User: The target is a fascin domain-containing protein from Morganellaceae.

Target sequence: MELLSGTIALQADNGLFLSRIDRGGGGIDFIEANKSTVDIYSKYYLTKINSNKIALRANNGLYLSRFSLVCGDYIVAVRSSVDIYSVFTVEYIDNNMIALCADNGKYLSRINSGGIFSYIKPDRDDVDIHCQFKVIKL

Starting minibinder: MSEEDKRELKALLEETARRLQASDRDDDAVAERLFREFFDAVRARGLAGYGKTSVLLNAEPVMREIFAHDERFPRYMRIMRRAAQ

Here is the predicted structure of the unmutated complex.
Amino acid sequence: MELLSGTIALQADNGLFLSRIDRGGGGIDFIEANKSTVDIYSKYYLTKINSNKIALRANNGLYLSRFSLVCGDYIVAVRSSVDIYSVFTVEYIDNNMIALCADNGKYLSRINSGGIFSYIKPDRDDVDIHCQFKVIKL
Amino acid sequence: MSEEDKRELKALLEETARRLQASDRDDDAVAERLFREFFDAVRARGLAGYGKTSVLLNAEPVMREIFAHDERFPRYMRIMRRAAQ
């Protein structure tokens, strides 16, 4: 119940934290599982929409949202207010492990492309290990 | 952005990447010129109406794939963002 409140971090299957990645453009940024410790970029302010739906606000005030790009859909810190693209349905795997389902019905997943980068994409029909995030209450 | 516009944008970016890889010099001035030419081509193709944020967000995963394992990736993204202004 109270696990999904306030400020949280999310730890992917590779042991790394989901983080807003600033590449010098200021503001609108991809989320990657790439931090070994929690810092301001990997802290998310949680907004509870209803009993099983949440939104996640990054440290720059923007909400994590599904964003449709040429290479497919990505999770991007991009929306200044909550809309259907920034609302995720929470599924509990166990006490502190969750999966997040985007508005397109797909689960957020850590993508591993040869070990180079770990973008988060809403692209899985089923919950596999890459879709399972450990919630760290901060 | 339409699927056709996304494909055209990707093709322009891939051409820019080829030009970067083929350049005799790898310095910031050359890269910035090539990225400015990329944005000029985006405008010439009528894609400028989507705004720089959409163009840059689409460009990053393409650049990430082309310059995988390459330390130039973060530098090129900074230069591209500068050239978009």
């Amino acid at each position: 119940m109270e696990l999904l409140s306030g400020t949280i971090a999310l730890q992917a299957d590779n042991g790394l934290f989901l983080s807003r990645i600033d590449r010098g453009g200021g503001g609108i940024d991809f989320i990657e599982a790439n931090k070994s410790t929690v810092d301001i970029y990997s802290k998310y302010y949680l907004t509870k929409i209803n009993s099983n739906k949440i939104a996640l606000r990054a440290n720059n005030g923007l909400y994590l949202s599904r964003f449709s790009l040429v290479c497919g859909d990505y999770i991007v810190a991009v929306r200044s207010s909550v809309d259907i693209y920034s609302v995720f349905t929470v599924e509990y795997i166990d006490n502190n492990m969750i999966a997040l389902c985007a508005d397109n019905g797909k689960y957020l997943s850590r993508i591993n492309s040869g070990g180079i980068f770990s973008y988060i994409k809403p692209d899985r029909d089923d919950v596999d290990i890459h879709c399972q995030f450990k919630v760290i209450k901060l | 952005m339409s699927e056709e516009d996304k494909r055209e944008l990707k093709a322009l970016l891939e051409e820019t990447a080829r030009r970067l890889q083929a350049s005799d010099r790898d310095d910031d001035a050359v890269a910035e010129r090539l990225f400015r030419e990329f944005f000029d081509a985006v405008r010439a193709r009528g894609l400028a109406g989507y705004g720089k944020t959409s163009v840059l967000l689409n460009a990053e995963p393409v650049m990430r794939e082309i310059f995988a394992h390459d330390e130039r990736f973060p530098r090129y993204m900074r230069i591209m963002r500068r050239a978009a202004q």

Reply: All structures and binding changes here reflect a model's prediction of each variant's interface, not measurements.

User: What happens if the binder changes Lys6 to Ala, Glu60 to Gln and Val62 to Leu?

Reply: The variant underperforms in silico, so the starting design remains the template. Originally, Lys6 rests on target Leu69 and Val70, Glu60 forms a salt bridge with target Arg23, and Val62 grazes target Val70. The variant has no reliable placement, leaving the cause unresolved.

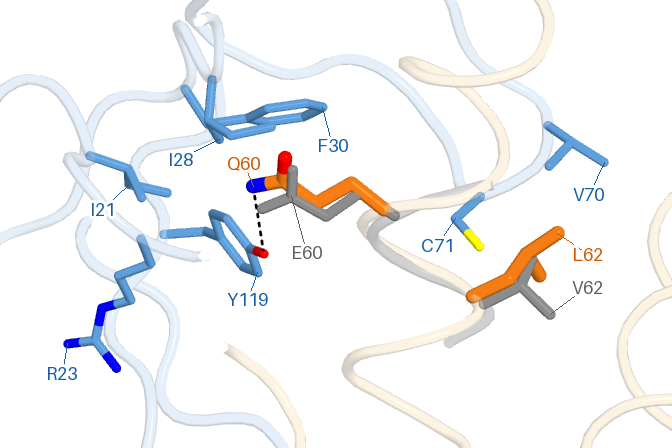
Glu60 to Gln and Val62 to Leu near target Arg23, Phe30 and Val70, with old side chains gray, new ones orange and target residues blue. Only one of the repeated predictions is pictured each time, with dashes for its possible hydrogen bonds; some don't hold up in repeat predictions, and the text doesn't count them.

User: What about Pro61 to Ile, in helix 3?

Reply: It is predicted to improve binding and enters the template. Proline touches target Phe30, Cys71 and Tyr74; isoleucine trades Cys71 for Tyr119, while binder Leu57 gains target Val76. A branched hydrophobic side chain probably suits this aromatic patch, and removing proline may also steady the helix.

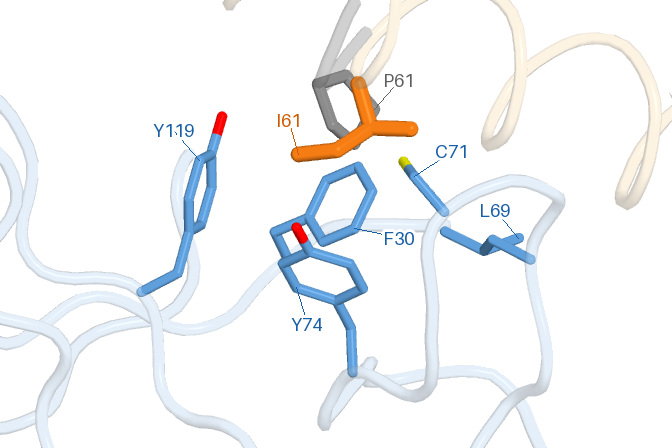
Pro61 to Ile beside target Phe30, Tyr74 and Tyr119.

User: And Asn58 to Val, Glu60 to Trp and His69 to Phe?

Reply: Predicted binding is far weaker, with no dependable pose. In the template, Asn58 hydrogen-bonds to the backbone of target Val70, Glu60 pairs with target Arg23, and His69 lies against target Ile116. Valine's side chain cannot hydrogen-bond, but any of the three replacements could contribute.

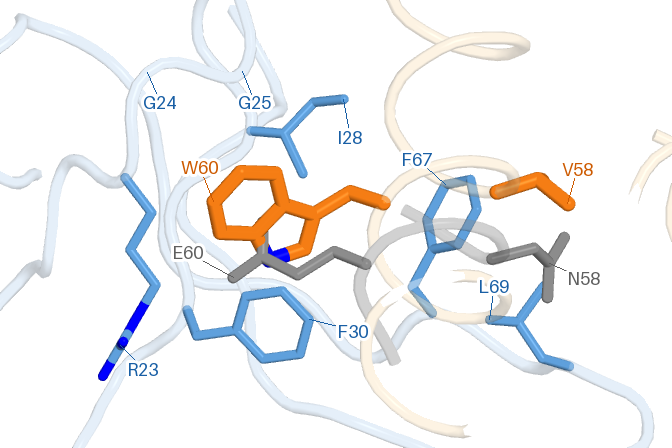
Glu60 to Trp and Asn58 to Val near target Arg23, Phe30 and Leu69.

User: How does Ser54 to Thr fare?

Reply: Predicted binding is essentially unchanged, and the template keeps serine. This helix 3 residue sits against target Phe67, whereas threonine only brushes Phe67 and Leu69. The extra methyl group seems to add little.

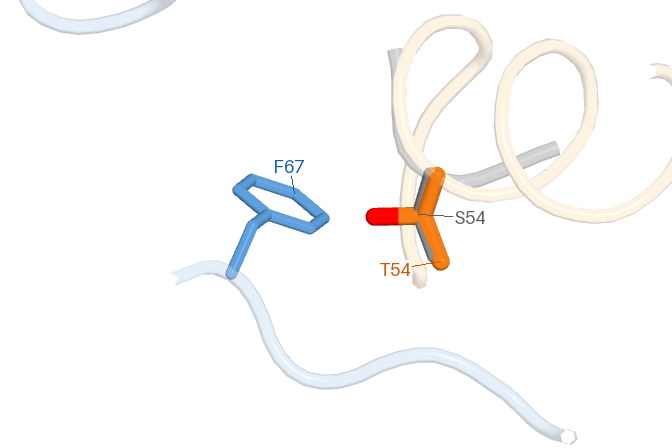
Ser54 to Thr beside target Phe67.

User: What do Leu9 to Ile, Val62 to Tyr and Arg81 to Glu do?

Reply: They are predicted to impair binding severely, and no convincing complex emerges. Leu9 and Val62 only skim target Val70. Arg81, in helix 4, bonds to the backbone of target Gly24 and Ile28 and pairs with target Asp29. Glutamate might repel that aspartate, though its effect is not isolated.

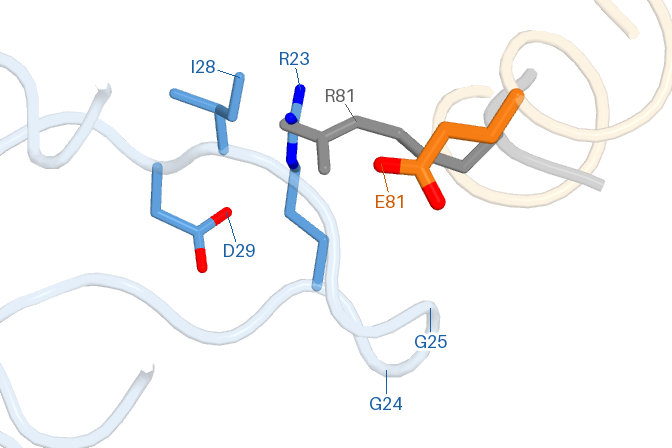
Arg81 to Glu near target Gly24, Ile28 and Asp29.

User: How about Lys6 to Pro, Asn58 to Gln and Glu60 to Leu?

Reply: This combination underperforms badly in silico, with no trustworthy pose. Proline may distort helix 1 where Lys6 meets target Val70. Glutamine could overshoot Asn58's bond to that same valine, and leucine cannot keep Glu60's salt bridge to target Arg23. These possibilities cannot be separated.

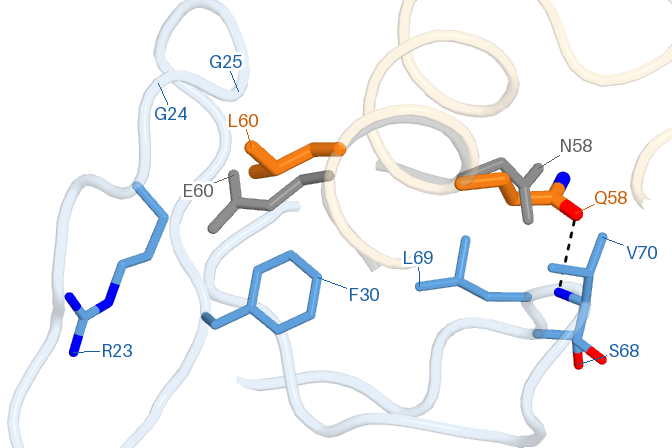
Asn58 to Gln and Glu60 to Leu near target Arg23, Phe30 and Val70.

User: And Leu57 to Trp with Glu60 to Lys?

Reply: The variant is predicted to bind much more weakly, and its placement is uncertain. Leu57 nestles among target Ile28, Phe30, Phe67, Leu69 and Val76, where tryptophan may be too bulky. Lysine would also put a positive charge where Glu60 meets target Arg23.

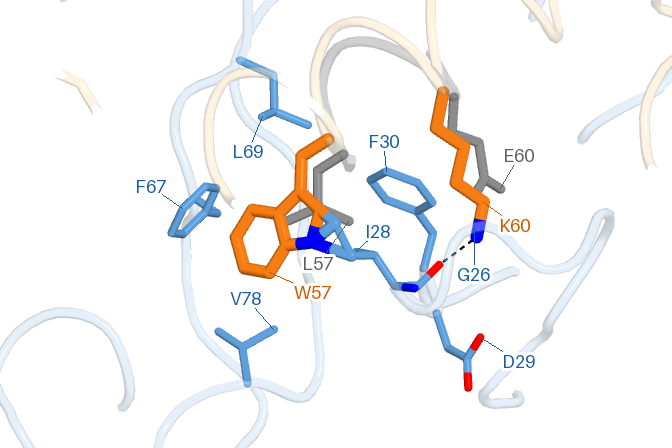
Leu57 to Trp and Glu60 to Lys near target Ile28, Phe30 and Phe67.

User: What comes of Asn58 to Val, Pro74 to Tyr and Gln85 to His?

Reply: They underperform heavily in silico, yielding no reliable complex. Binder Pro74 and Gln85 only graze target Arg23 and Gly25, respectively. Suspicion therefore falls on losing Asn58's bond to target Val70, although other changes again accompany it.

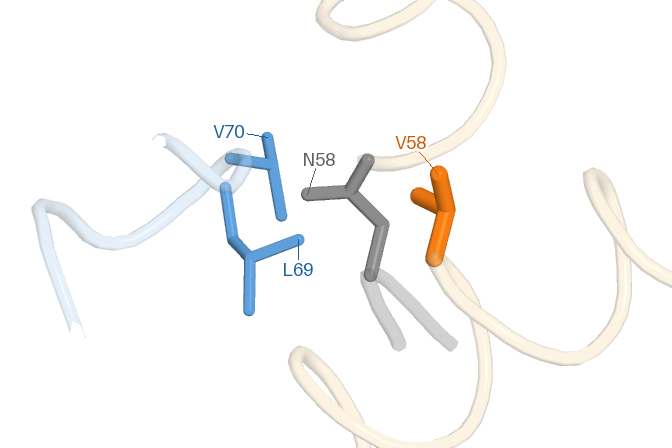
Asn58 to Val beside target Leu69 and Val70.

User: What about Ser54 to Ala?

Reply: Predicted binding stays level, so the template stands. Alanine meets target Phe67 as serine does, suggesting that the hydroxyl is dispensable.

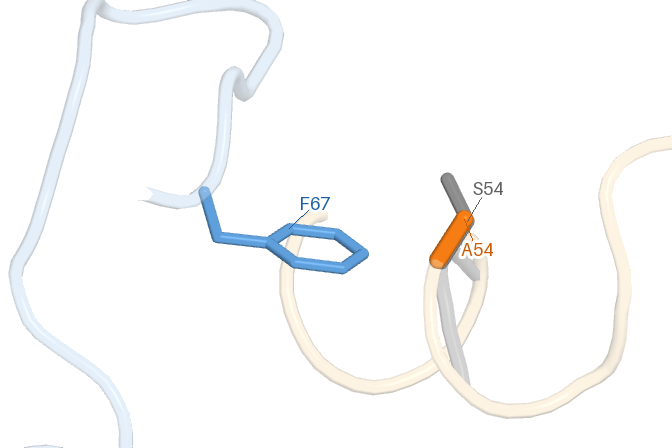
Ser54 to Ala beside target Phe67.

User: And Ser54 to Thr, Phe73 to Tyr and Arg81 to His?

Reply: This variant outperforms the template in silico, and all three replacements carry forward. Thr54 keeps target Phe67. Tyr73 lies against target Arg23, which phenylalanine hardly reaches. His81 gives up arginine's backbone bonds and salt bridge to rest on target Gly25. Since Thr54 alone makes no difference, the gain probably involves the helix 4 replacements.

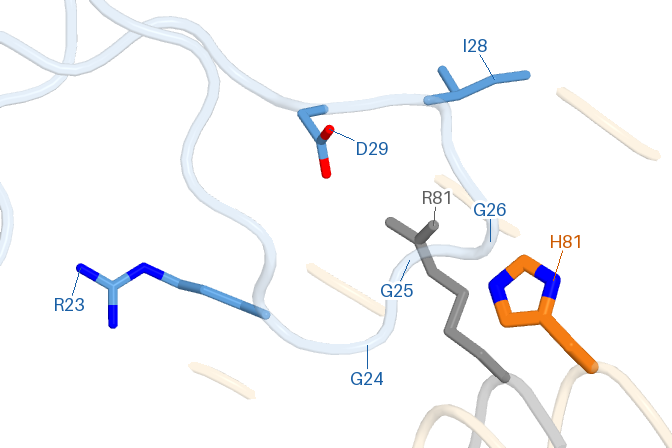
Arg81 to His near target Gly24, Gly25 and Asp29.

User: What about Thr53 to Arg, Glu60 to Gly and His81 to Arg?

Reply: They are predicted to impair binding. Position 53 shifts its faint contacts from target Phe67 toward Ala77. Glu60 now only skims the target, and glycine loses even that while possibly loosening helix 3. Arg81 bonds to the backbone of target Gly25 and touches Ile28, but evidently does not offset the losses.

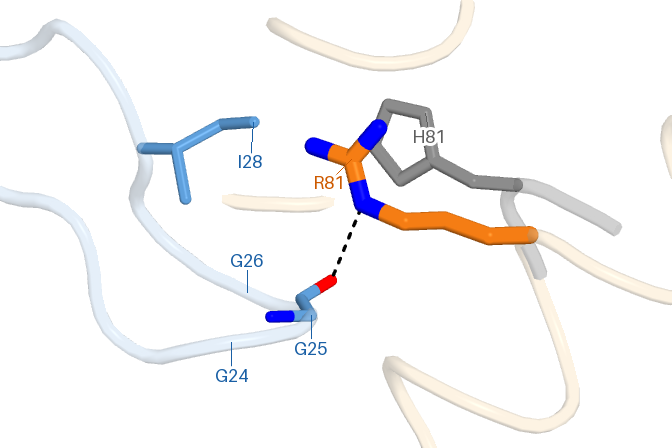
His81 to Arg near target Gly25 and Ile28.

User: How do Asn58 to Thr, Glu60 to His and Glu65 to Met fare?

Reply: Binding is predicted to be far weaker, with no credible pose. Threonine may be too short for Asn58's bond to target Val70, and methionine cannot reproduce Glu65's bond to target Ser113. Glu60 has little contact to lose, but no single cause is established.

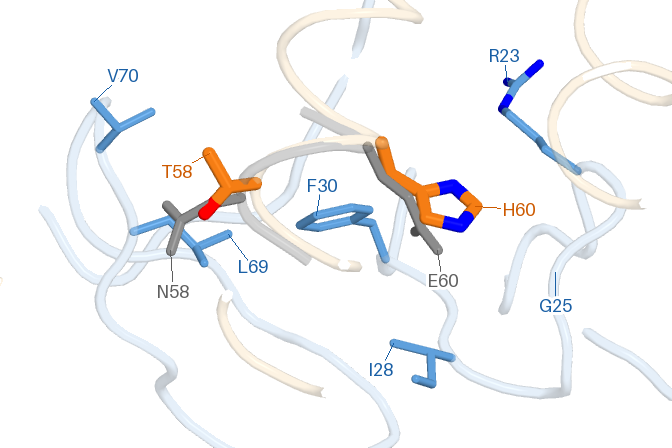
Asn58 to Thr and Glu60 to His near target Phe30, Leu69 and Val70.

User: And Asn58 to Asp with Arg78 to Lys?

Reply: The pair underperforms sharply in silico. Asp58 retains the modelled contacts with target Leu69 and Val70, including the backbone bond, while Lys78 loses arginine's light touch on target Gly24. The contacts hardly explain so large a drop; placing a charge against a hydrophobic loop might be costly.

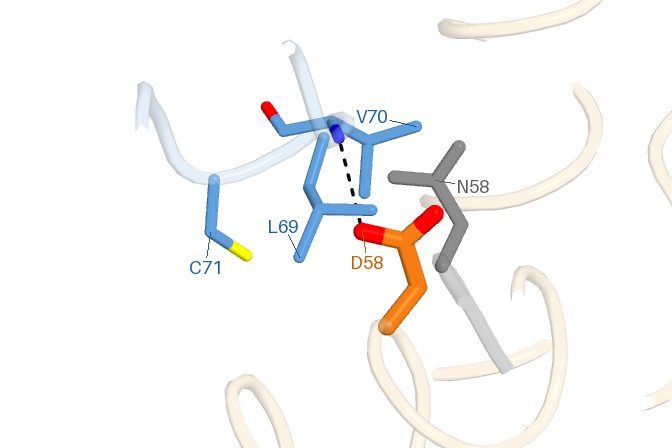
Asn58 to Asp beside target Leu69, Val70 and Cys71.

User: What does Leu57 to Met do?

Reply: It is predicted to impair binding greatly. Methionine keeps target Phe30, Phe67, Leu69 and Val76 and adds Ile28, while binder Thr54 loses Phe67 and binder Met77 loses target Gly24. The pocket seems to prefer leucine's compact, branched shape over a longer, flexible chain.

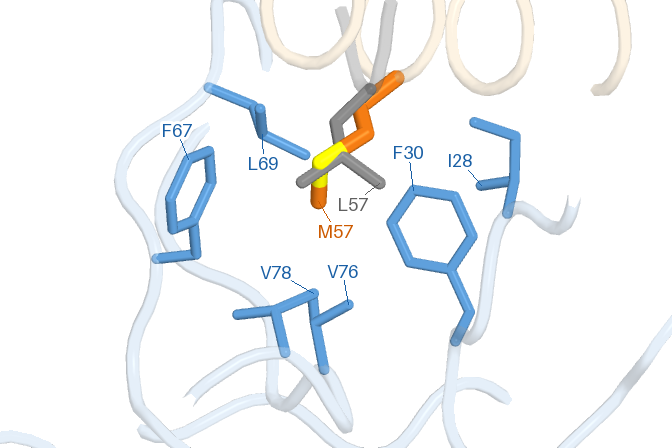
Leu57 to Met among target Ile28, Phe30, Phe67, Leu69 and Val76.

User: How about Glu60 to Val and His81 to Val?

Reply: The variant roughly matches the template in silico and is not kept. Val60 sits more firmly on target Phe30 than glutamate does, and Val81 extends histidine's contact with target Gly25 to Gly26. Unless their effects cancel, neither position needs a polar side chain here.

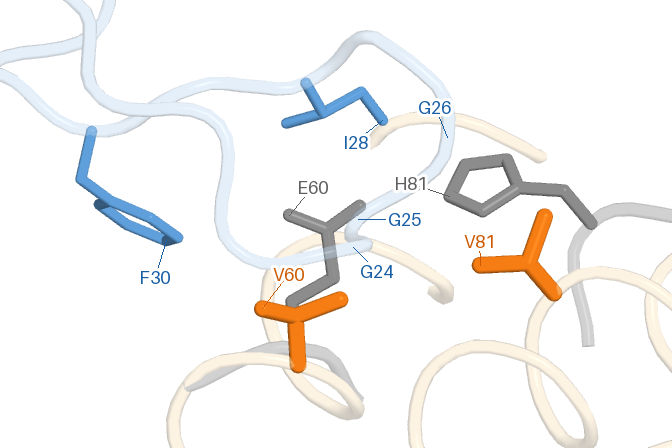
His81 to Val and Glu60 to Val near target Gly25, Gly26 and Phe30.

User: And Phe35 to Leu, in helix 2?

Reply: It is predicted to bind more weakly. Neither residue makes steady contact with the target, so the interface offers no clear explanation. The phenylalanine may support the binder's own fold.

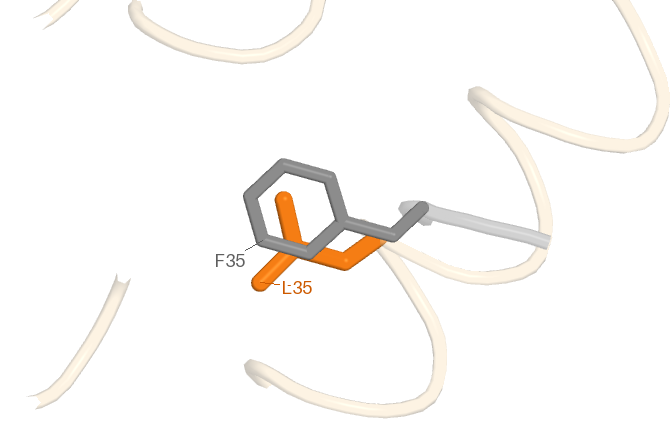
Phe35 to Leu, with no target residue close enough to show.

User: What happens with Gln21 to Ala and Pro74 to Ile?

Reply: Together they are predicted to improve binding substantially, and both join the template. Position 21 makes no steady target contact either way. Ile74 presses against target Arg23, which proline only grazes, and binder Tyr73 gains a hydrogen bond to that arginine. Better packing and a more regular helix 4 are plausible reasons, though Ala21 may also help.

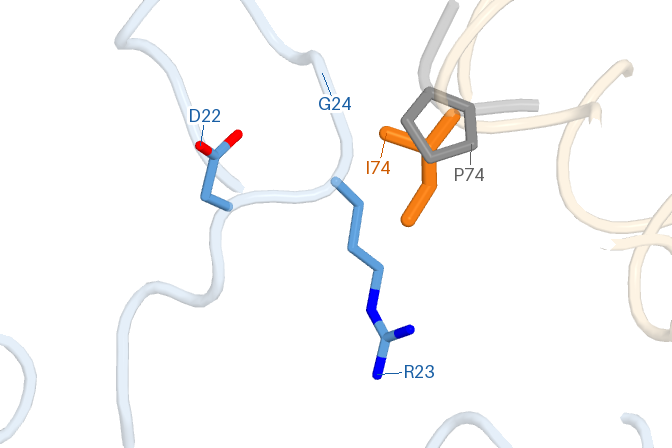
Pro74 to Ile near target Asp22, Arg23 and Gly24.

User: What about Thr53 to Arg with Glu60 to Leu?

Reply: This variant is predicted to bind far more weakly. Position 53 moves from target Phe67 to Val78, bonding to its backbone, and position 60 moves from target Phe30 to Ile28. Binder Leu57 loses target Val76, and Tyr73 loses target Phe117 and its bond to Arg23, suggesting that the whole fit shifts.

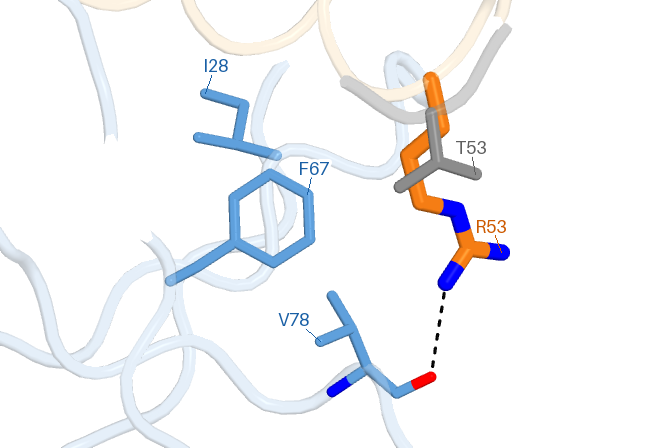
Thr53 to Arg near target Phe67 and Val78.

User: And Glu65 to Gln?

Reply: Predicted binding holds about steady, so glutamate stays. It hydrogen-bonds to target Ser113 and Tyr119, whereas glutamine only brushes target Cys71 and Tyr74. Those bonds apparently contribute little.

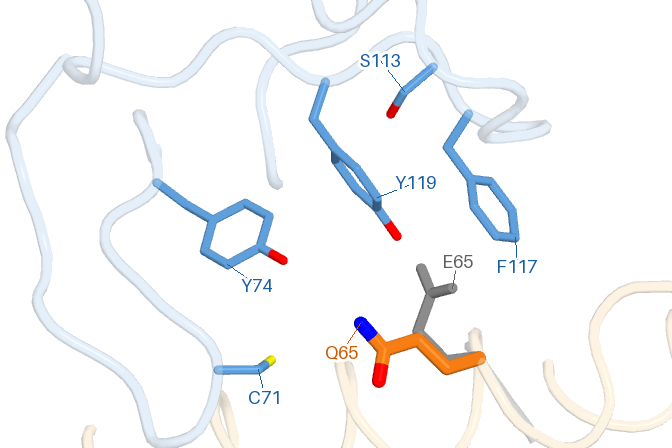
Glu65 to Gln near target Cys71, Tyr74, Ser113 and Tyr119.

User: Which design comes out best, and what does this target want?

Reply: The best carries Gln21 to Ala, Ser54 to Thr, Pro61 to Ile, Phe73 to Tyr, Pro74 to Ile and Arg81 to His. It far outperforms the starting design in silico, with a confidently predicted interface.

Final sequence: MSEEDKRELKALLEETARRLAASDRDDDAVAERLFREFFDAVRARGLAGYGKTTVLLNAEIVMREIFAHDERYIRYMRIMHRAAQ

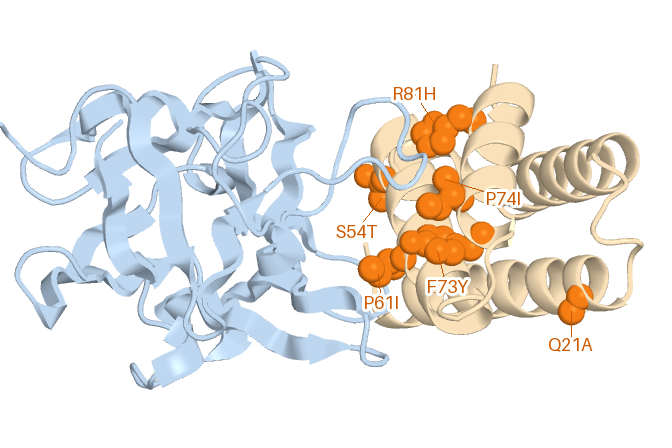
The final complex, with the target pale blue, the binder pale orange and side chains that differ from the start as orange spheres.

The predictions favor branched hydrophobic side chains on helix 3: Leu57 against target Phe30, Phe67, Leu69 and Val76, and Ile61 against target Phe30, Tyr74 and Tyr119. Between them, they favor neutral Asn58, bonded to the backbone of target Val70. Every variant replacing it fares far worse, although none changes it alone.

On helix 4, they favor Tyr73 and Ile74 packed against target Arg23, with histidine or valine at binder position 81 beside the target's glycine-rich loop, though this evidence comes from combined replacements. Binder Arg64 pairs with target Glu32 in the model, but is never varied. Binder position 54 accepts serine, alanine or threonine, and 65 accepts glutamate or glutamine.

The predictions argue against methionine at binder position 57 and leucine at 35. Less certainly, they disfavor arginine at 53, tryptophan at 57, a negative charge at 58 or 81, and replacements at 60 other than valine.